# Mutating a helical minibinder against a STAS domain protein

The target is a STAS domain-containing protein from Thalassomonas, possibly a single domain of it, and the starting design is a 92-residue minibinder.

Target: MITIMDIIPNQDATGSQVMLNGQLDNSQCDALKHSIERLADNGAEVIELNCSRLRFMTGAGAGQINALLSRYSQLRLTQVSEPVAALLQLCGIIPSSPRTNQP

Starting design: SKIFEILIEFLESVAELLGLKLDEEEAEEIVEKVVEEVLEDNPGTPEDETPEEEDELTEEEEEILEKLFLRLIKALRKLIKAKKKSEEEEEE

Modelled complex:
């Protein structure tokens, strides 16, 4: 199992994007953290964490995303797959879908 | 098997993140049930788990693994709900 996490900077000056490709496991958490820290240090107004190619993650991966979301208000998740969204919602890291379906 | 171990490690890491007390027997039962359910839905699943070359999974194995994760997450949601109910000690 080979996990390659790529950072693809947004070519627009106003935002930056991090593309996750493959799996976010224990070994990838530091790389993700450093990538987000670097973009934030460069002054990105919005950092999009694009999850379209992220197939799954471990609990450690979810915890790292939670820590980053708590630390950086400009960090957003986009294109989250159903399994990953279910995990993040289970952990309370993101809200369950739109509030129209919540009690 | 390698998939079974991946699912156990996943379940344990998520339970630890959530602060959920999970017995080894509970973890194994949940994973076994999830694997059985997915295999029933996908009868052409690999019969032979002879890993010759590497840790890398085939595209088909990756697809089944994603289905297993989704089922396992749903099972965890039910487990959390059941433990909350038990903790409240309702009369019925």
């Amino acid at each position: 199992m080979i996990t390659i996490m790529d950072i693809i900077p947004n070519q627009d000056a106003t935002g930056s994007q991090v593309m996750l490709n493959g799996q976010l496991d224990n070994s990838q958490c530091d790389a993700l953290k450093h990538s987000i820290e670097r973009l934030a240090d460069n002054g990105a107004e919005v950092i999009e964490l694009n999850c379209s190619r992220l197939r799954f993650m471990t609990g450690a991966g979810a915890g790292q995303i939670n820590a980053l979301l708590s630390r950086y208000s400009q960090l957003r998740l986009t294109q989250v797959s159903e399994p990953v969204a279910a995990l993040l919602q289970l952990c309370g890291i993101i809200p369950s879908s739109p509030r129209t379906n919540q009690p | 098997s390698k998939i079974f171990e991946i699912l156990i490690e996943f379940l344990e890491s998520v339970a630890e993140l959530l602060g959920l007390k999970l017995d080894e027997e509970e973890a194994e039962e949940i994973v076994e049930k999830v694997v059985e359910e997915v295999l029933e839905d996908n009868p052409g699943t690999p019969e032979d788990e002879t890993p010759e070359e590497e840790d890398e999974l085939t595209e088909e194995e990756e697809e089944i693994l994603e289905k297993l994760f989704l089922r396992l997450i749903k099972a965890l949601r039910k487990l959390i709900k059941a433990k909350k109910k038990s903790e409240e000690e309702e009369e019925e």

The binder meets the target with its first and third helices. On helix 1, Phe10, Val14, Leu17 and Leu18 cover a hydrophobic patch that includes target Leu87, Leu90 and Cys91, while Ser13 hydrogen-bonds to the backbone of target Gly59. On helix 3, Glu62 and Glu66 form salt bridges with target Arg55, Phe69 rests on target Phe56, and Leu70, Ile73, Leu76, Arg77 and Ile80 follow the target helix from Glu82 to Leu90.

All structures and mutational effects here are computed, not measured. Each trial mutates the running best, initially the starting design, and is compared with it.

## Trial 1: E56A

E56A leaves predicted affinity about the same and is not kept. Neither side chain at this binder loop position makes a steady contact with the target.

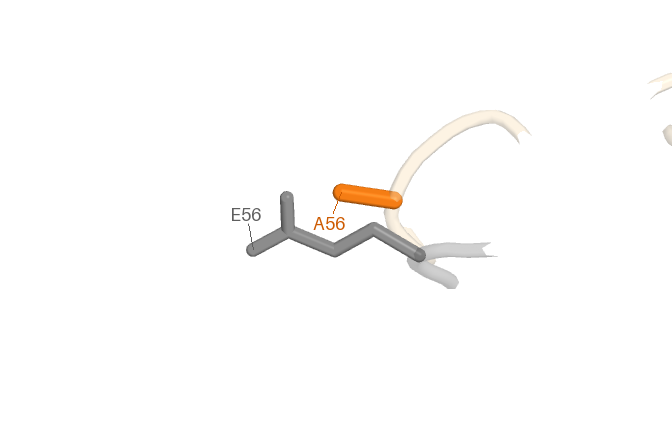
E56A, with the old side chain gray and the new one orange; target residues, blue in the close-ups, are too distant to appear here. Throughout, dashed lines are the polar contacts of just the one model drawn; the discussion ignores those that don't recur across predictions.

## Trial 2: F10I

With F10I, predicted affinity is higher, giving a new running best. The binder's Phe10 lay against target Leu87, whereas isoleucine meets target Phe56 and Thr58. Binder Phe69 also gains contact with target Pro83 and Val84, suggesting that the smaller hydrophobic side chain lets its neighbors settle differently.

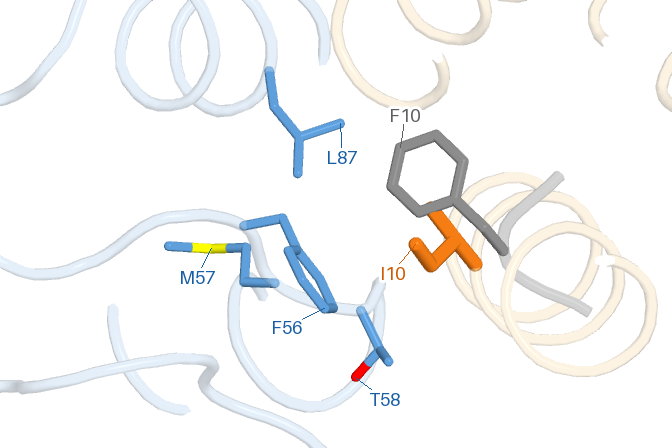
F10I beside target Phe56, Met57, Thr58 and Leu87.

## Trial 3: F69Q/I73V

F69Q/I73V raises predicted affinity, and both mutations are carried forward. Glutamine gives up the ring's contacts with target Val84 and Leu87, but stays against Phe56 and Pro83 and hydrogen-bonds to the Arg55 backbone. Valine retains target Ala86 and Leu87, exchanging Pro83 for Leu90. An amide may suit a spot where target backbone is accessible, though either mutation could be responsible.

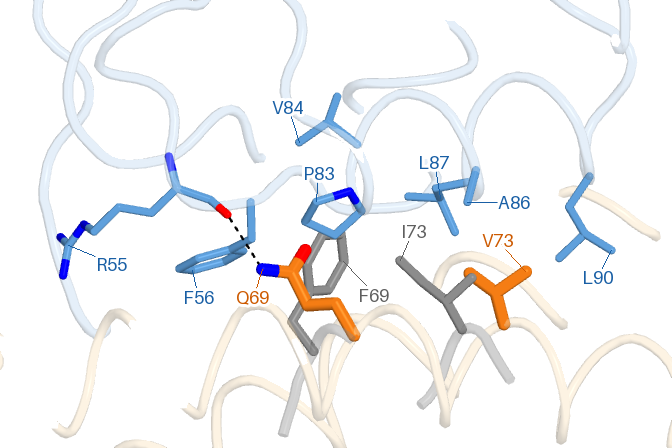
F69Q/I73V with target Arg55, Phe56, Pro83, Ala86, Leu87 and Leu90.

## Trial 4: L18I/L57F

Predicted affinity is far lower with L18I/L57F, which is discarded. Isoleucine still touches target Cys91, and the loop phenylalanine loses leucine's marginal contact with target Arg55. Binder Gln69 also loses its hydrogen bond, but these modest changes do not readily explain so large a drop.

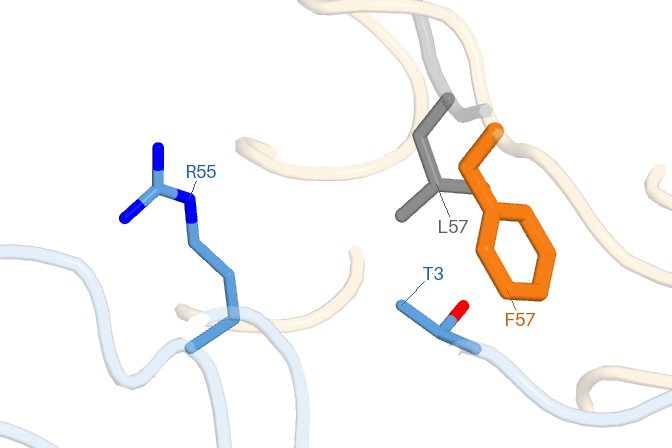
L57F near target Thr3 and Arg55.

## Trial 5: E9R/L65V/V73E

E9R/L65V/V73E gives far lower predicted affinity and is rejected. The complex can no longer be modelled reliably. Arginine might have relieved the repulsion between binder Glu9 and target Asp25, and binder Leu65 only grazed target Phe56. V73E is the likeliest suspect, since it puts a charge where valine met nonpolar target Ala86, Leu87 and Leu90.

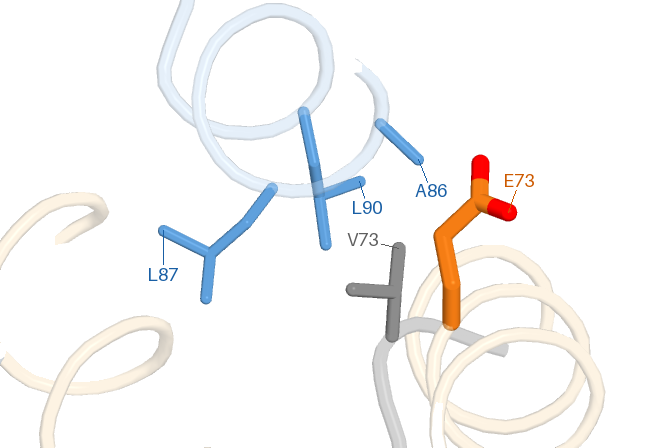
V73E with target Ala86, Leu87 and Leu90.

## Trial 6: E5S/E54P

E5S/E54P has no appreciable effect on predicted affinity, so the running best stands. Neither position, one in helix 1 and one in the loop, engages the target steadily before or after.

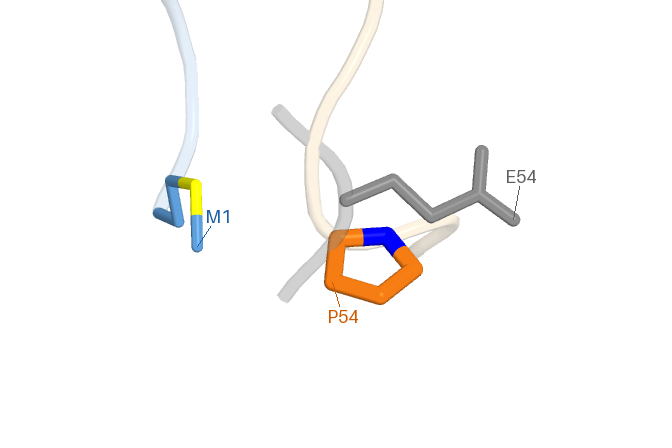
E54P near target Met1.

## Trial 7: L17V/Q69V/L76M

Predicted affinity is lower for L17V/Q69V/L76M, and it is set aside. Binder Val17 keeps target Gly59 but falls short of Cys91. Binder Val69 touches target Pro83 and Leu87, losing Phe56 and the backbone hydrogen bond. Methionine preserves the contact with target Leu90, so the shortened side chains are the more plausible causes.

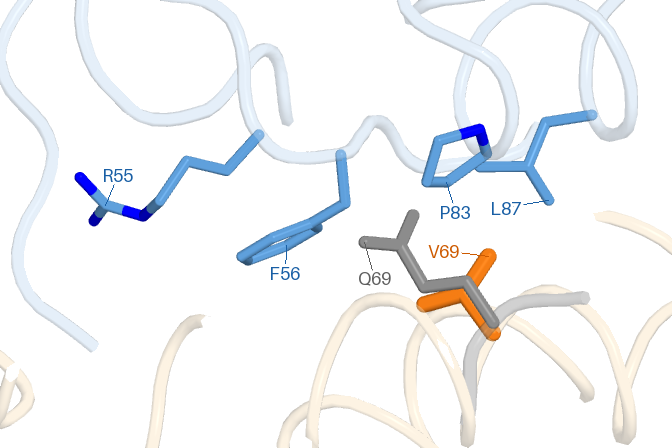
Q69V among target Arg55, Phe56, Pro83 and Leu87.

## Trial 8: E9A/L17N

E9A/L17N lowers predicted affinity sharply and is dropped. No dependable binding arrangement emerges. Alanine removes a charge near target Asp25, along with much of a side chain that lay on target Thr58. Asparagine replaces the leucine spanning target Gly59 and Cys91, where a polar group is probably costly to bury.

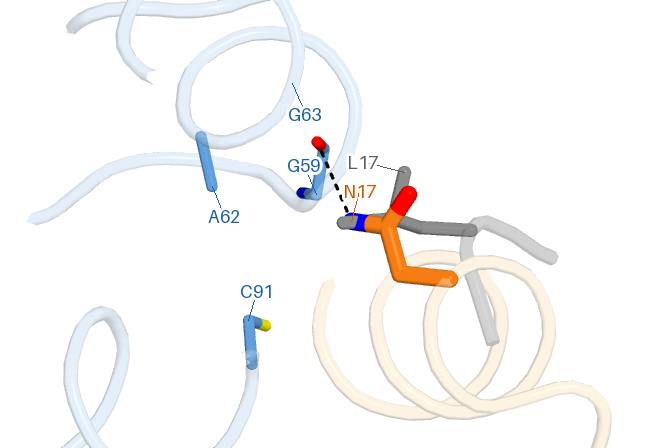
L17N with target Gly59, Ala62, Gly63 and Cys91.

## Trial 9: L17I/L18Y

With L17I/L18Y, predicted affinity is far lower, and neither mutation is kept. Isoleucine holds target Cys91 but loses Gly59. Tyrosine leaves target Cys91 for Leu90, hydrogen-bonding to its backbone, while binder Val14 loses target Leu87. The new bond apparently cannot offset the disturbed packing along helix 1.

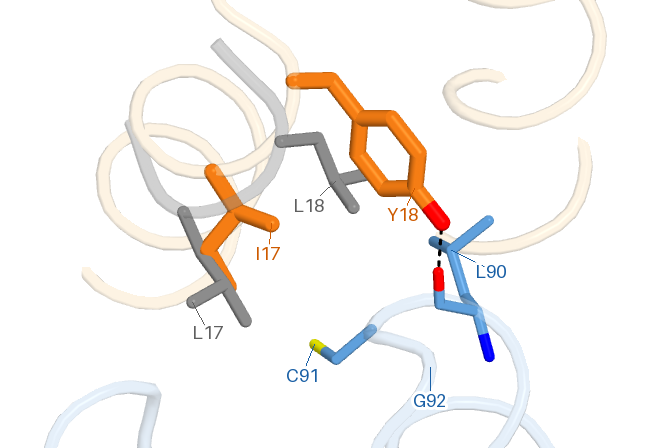
L17I/L18Y beside target Leu90, Cys91 and Gly92.

## Trial 10: E5M/L57R/E62R

E5M/L57R/E62R brings much lower predicted affinity and is rejected. Binder Met5 and Arg57 find no steady partner. Binder Arg62 lies against target Arg55, as the glutamate did, but now pairs two positive charges. That repulsion probably contributes, and binder Gln69 also loses its hydrogen bond.

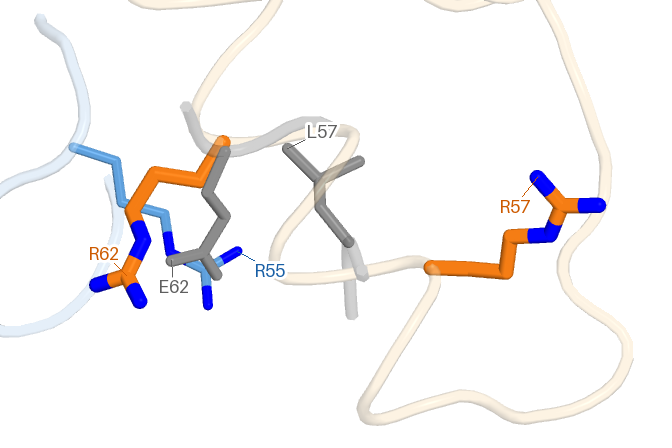
E62R and L57R near target Arg55.

## Trial 11: D55L

Predicted affinity is essentially unchanged by D55L, which is not retained. Aspartate and leucine alike only brush target Ile2, so this loop position appears to offer little surface to bury.

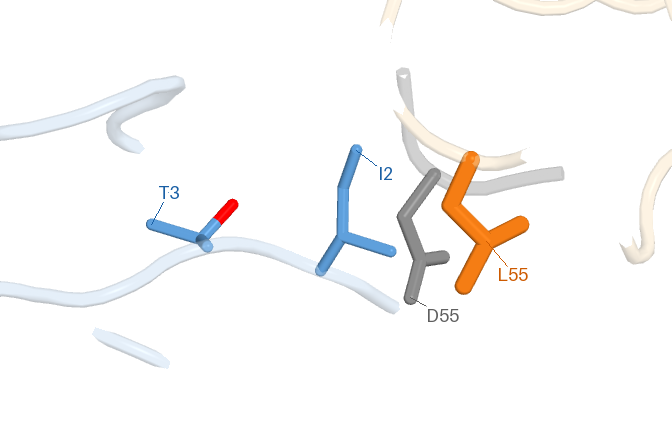
D55L near target Ile2 and Thr3.

## Trial 12: E5G/I10E

E5G/I10E makes predicted affinity far lower and is discarded. Glutamate still reaches target Phe56, but sets a charge against a ring that isoleucine covered with hydrocarbon. Binder position 5 remains out of contact, although glycine there could also destabilize helix 1.

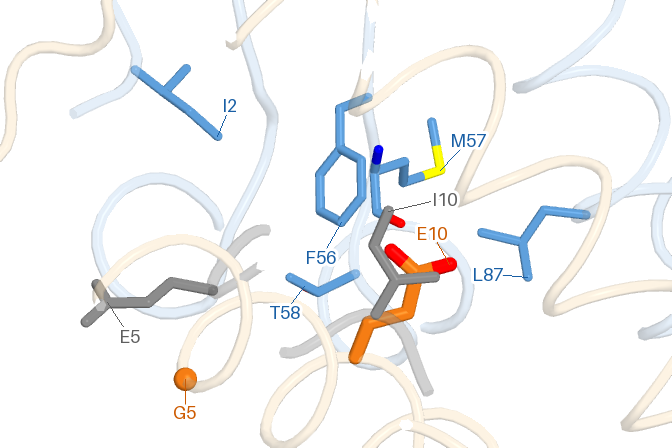
I10E and E5G with target Ile2, Phe56, Thr58 and Leu87.

## Trial 13: S13E/E54M

Predicted affinity falls steeply with S13E/E54M, leaving the running best in place. Binder position 54 still has no steady contact. Glutamate hydrogen-bonds to the backbone of target Ala60 as well as serine's partner Gly59, yet binder Glu9 loses target Thr58 and binder Val14 loses target Leu87. The longer side chain may push helix 1 out of position.

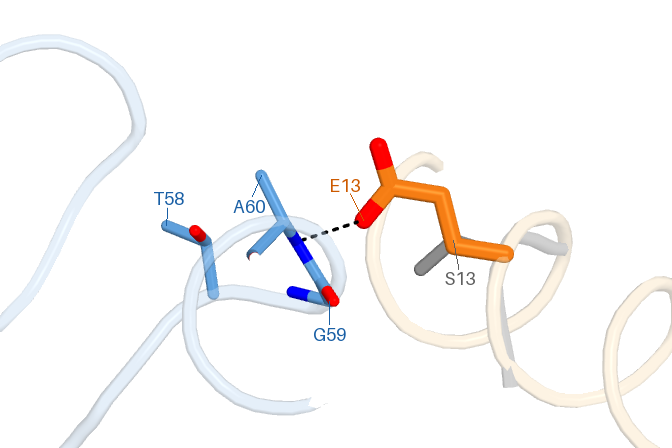
S13E against target Thr58, Gly59 and Ala60.

## Trial 14: I10M/E63S/I80Y

For I10M/E63S/I80Y, predicted affinity is much lower, and nothing is carried forward. Methionine extends beyond target Phe56 to Thr58 and Leu87, and binder position 63 stays clear of the target. Tyrosine, however, forfeits isoleucine's contact with target Leu90, and binder Gln69 loses its hydrogen bond. These losses may outweigh methionine's wider reach.

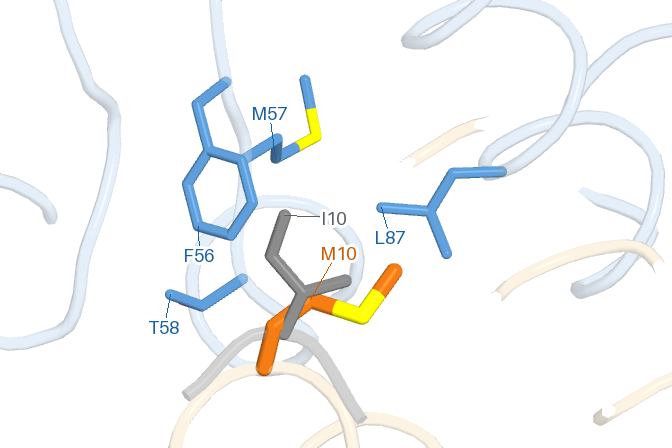
I10M among target Phe56, Met57, Thr58 and Leu87.

## Trial 15: I6F/E66I

I6F/E66I has lower predicted affinity and is not adopted. Phenylalanine keeps target Phe56 while trading Ile2 for Gln23. Isoleucine touches target Pro83 as glutamate did, and binder Glu62 loses target Arg55. The contacts do not single out a cause.

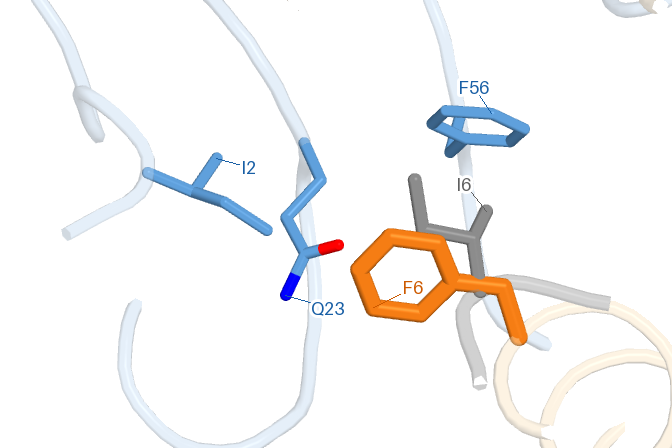
I6F with target Ile2, Gln23 and Phe56.

## Trial 16: K2L/D55Q/E66L

K2L/D55Q/E66L barely shifts predicted affinity, so the running best remains. Binder positions 2 and 55 stay by target Ile2, and leucine takes over glutamate's contact with target Pro83. A negative charge at binder position 66 thus seems dispensable in this design.

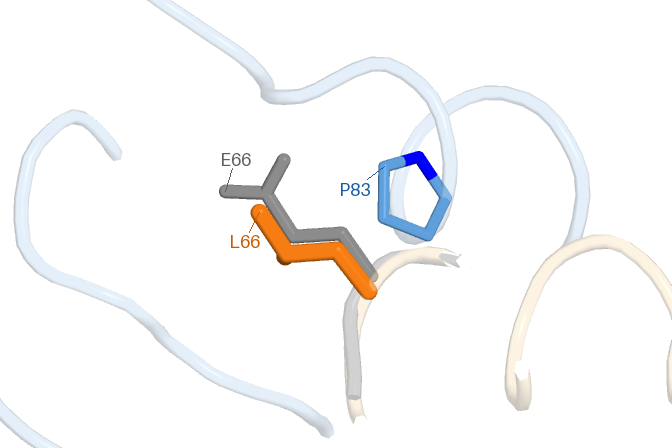
E66L beside target Pro83.

## Trial 17: E5D/L65V

Predicted affinity is lower with E5D/L65V, which is set aside. Aspartate makes no steady contact. Valine sits more firmly on target Phe56 than leucine did, but binder Ile10 loses that ring and binder Leu17 loses target Gly59. Both new residues also favor helices less, which may matter.

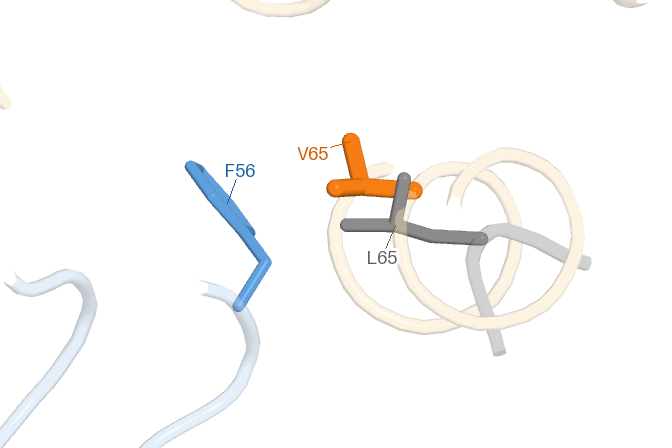
L65V against target Phe56.

## Trial 18: K2R/D55G/E62F

K2R/D55G/E62F yields higher predicted affinity and becomes the running best. Arginine loses lysine's contact with target Ile2, and glycine merely grazes target Met1. Where glutamate touched only target Arg55, phenylalanine also meets Gly22 and Phe56. A ring suits both arginine and aromatic neighbors, making E62F the likeliest contributor, though it is not tested alone. The gain comes despite binder Gln69 losing its bond to the target Arg55 backbone.

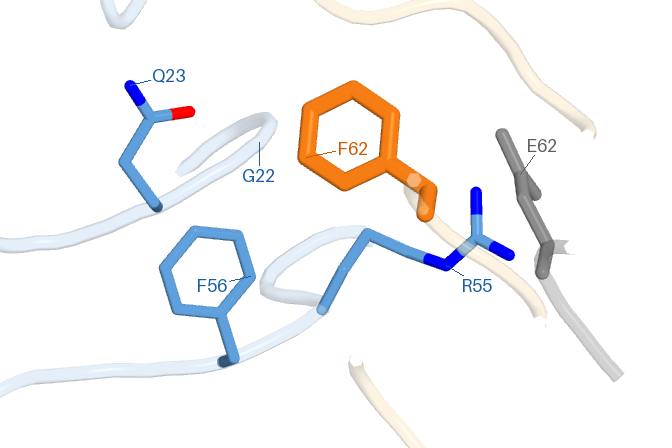
E62F among target Gly22, Gln23, Arg55 and Phe56.

## What the target wants from a binder

The best design overall carries K2R/F10I/D55G/E62F/F69Q/I73V. Its interface is confidently modelled, and its predicted affinity is far higher than that of the starting design.

Final design: SRIFEILIEILESVAELLGLKLDEEEAEEIVEKVVEEVLEDNPGTPEDETPEEEGELTEEEFEILEKLQLRLVKALRKLIKAKKKSEEEEEE

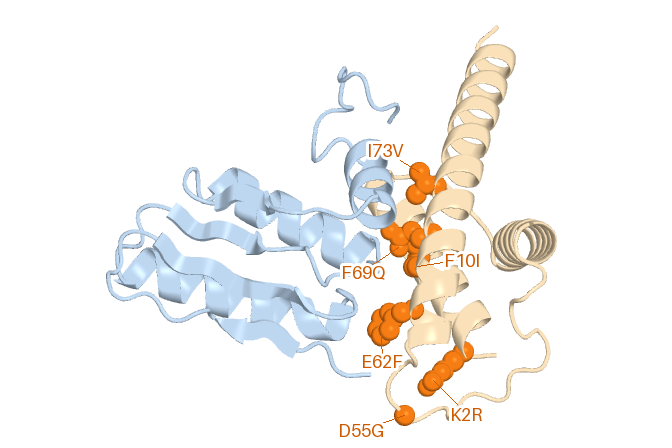
The final complex, with the target pale blue, the binder pale orange and the mutated side chains as orange spheres.

The predictions favor hydrophobic cover over two areas. Target Phe56 is surrounded by binder Ile6, Ile10, Leu57, Phe62 and Leu65. Target Leu87, Leu90 and Cys91 receive aliphatic side chains from binder Val14, Leu17, Leu18, Val73, Leu76 and Ile80.

Polar groups are favored where they have partners. The binder's small Ser13 hydrogen-bonds to the backbone of target Gly59, and binder Gln69 now bonds to the backbone of target Met57 and Pro83. Binder Glu59 and Glu66 form salt bridges with target Arg55.

The predictions argue against charge at binder positions 10 and 73, a positive residue at 62, a long side chain at 13, and replacing the leucines at 17 and 18, although each of these warnings rests on combined mutations. Extra contacts or hydrogen bonds appear to help little when the surrounding packing suffers.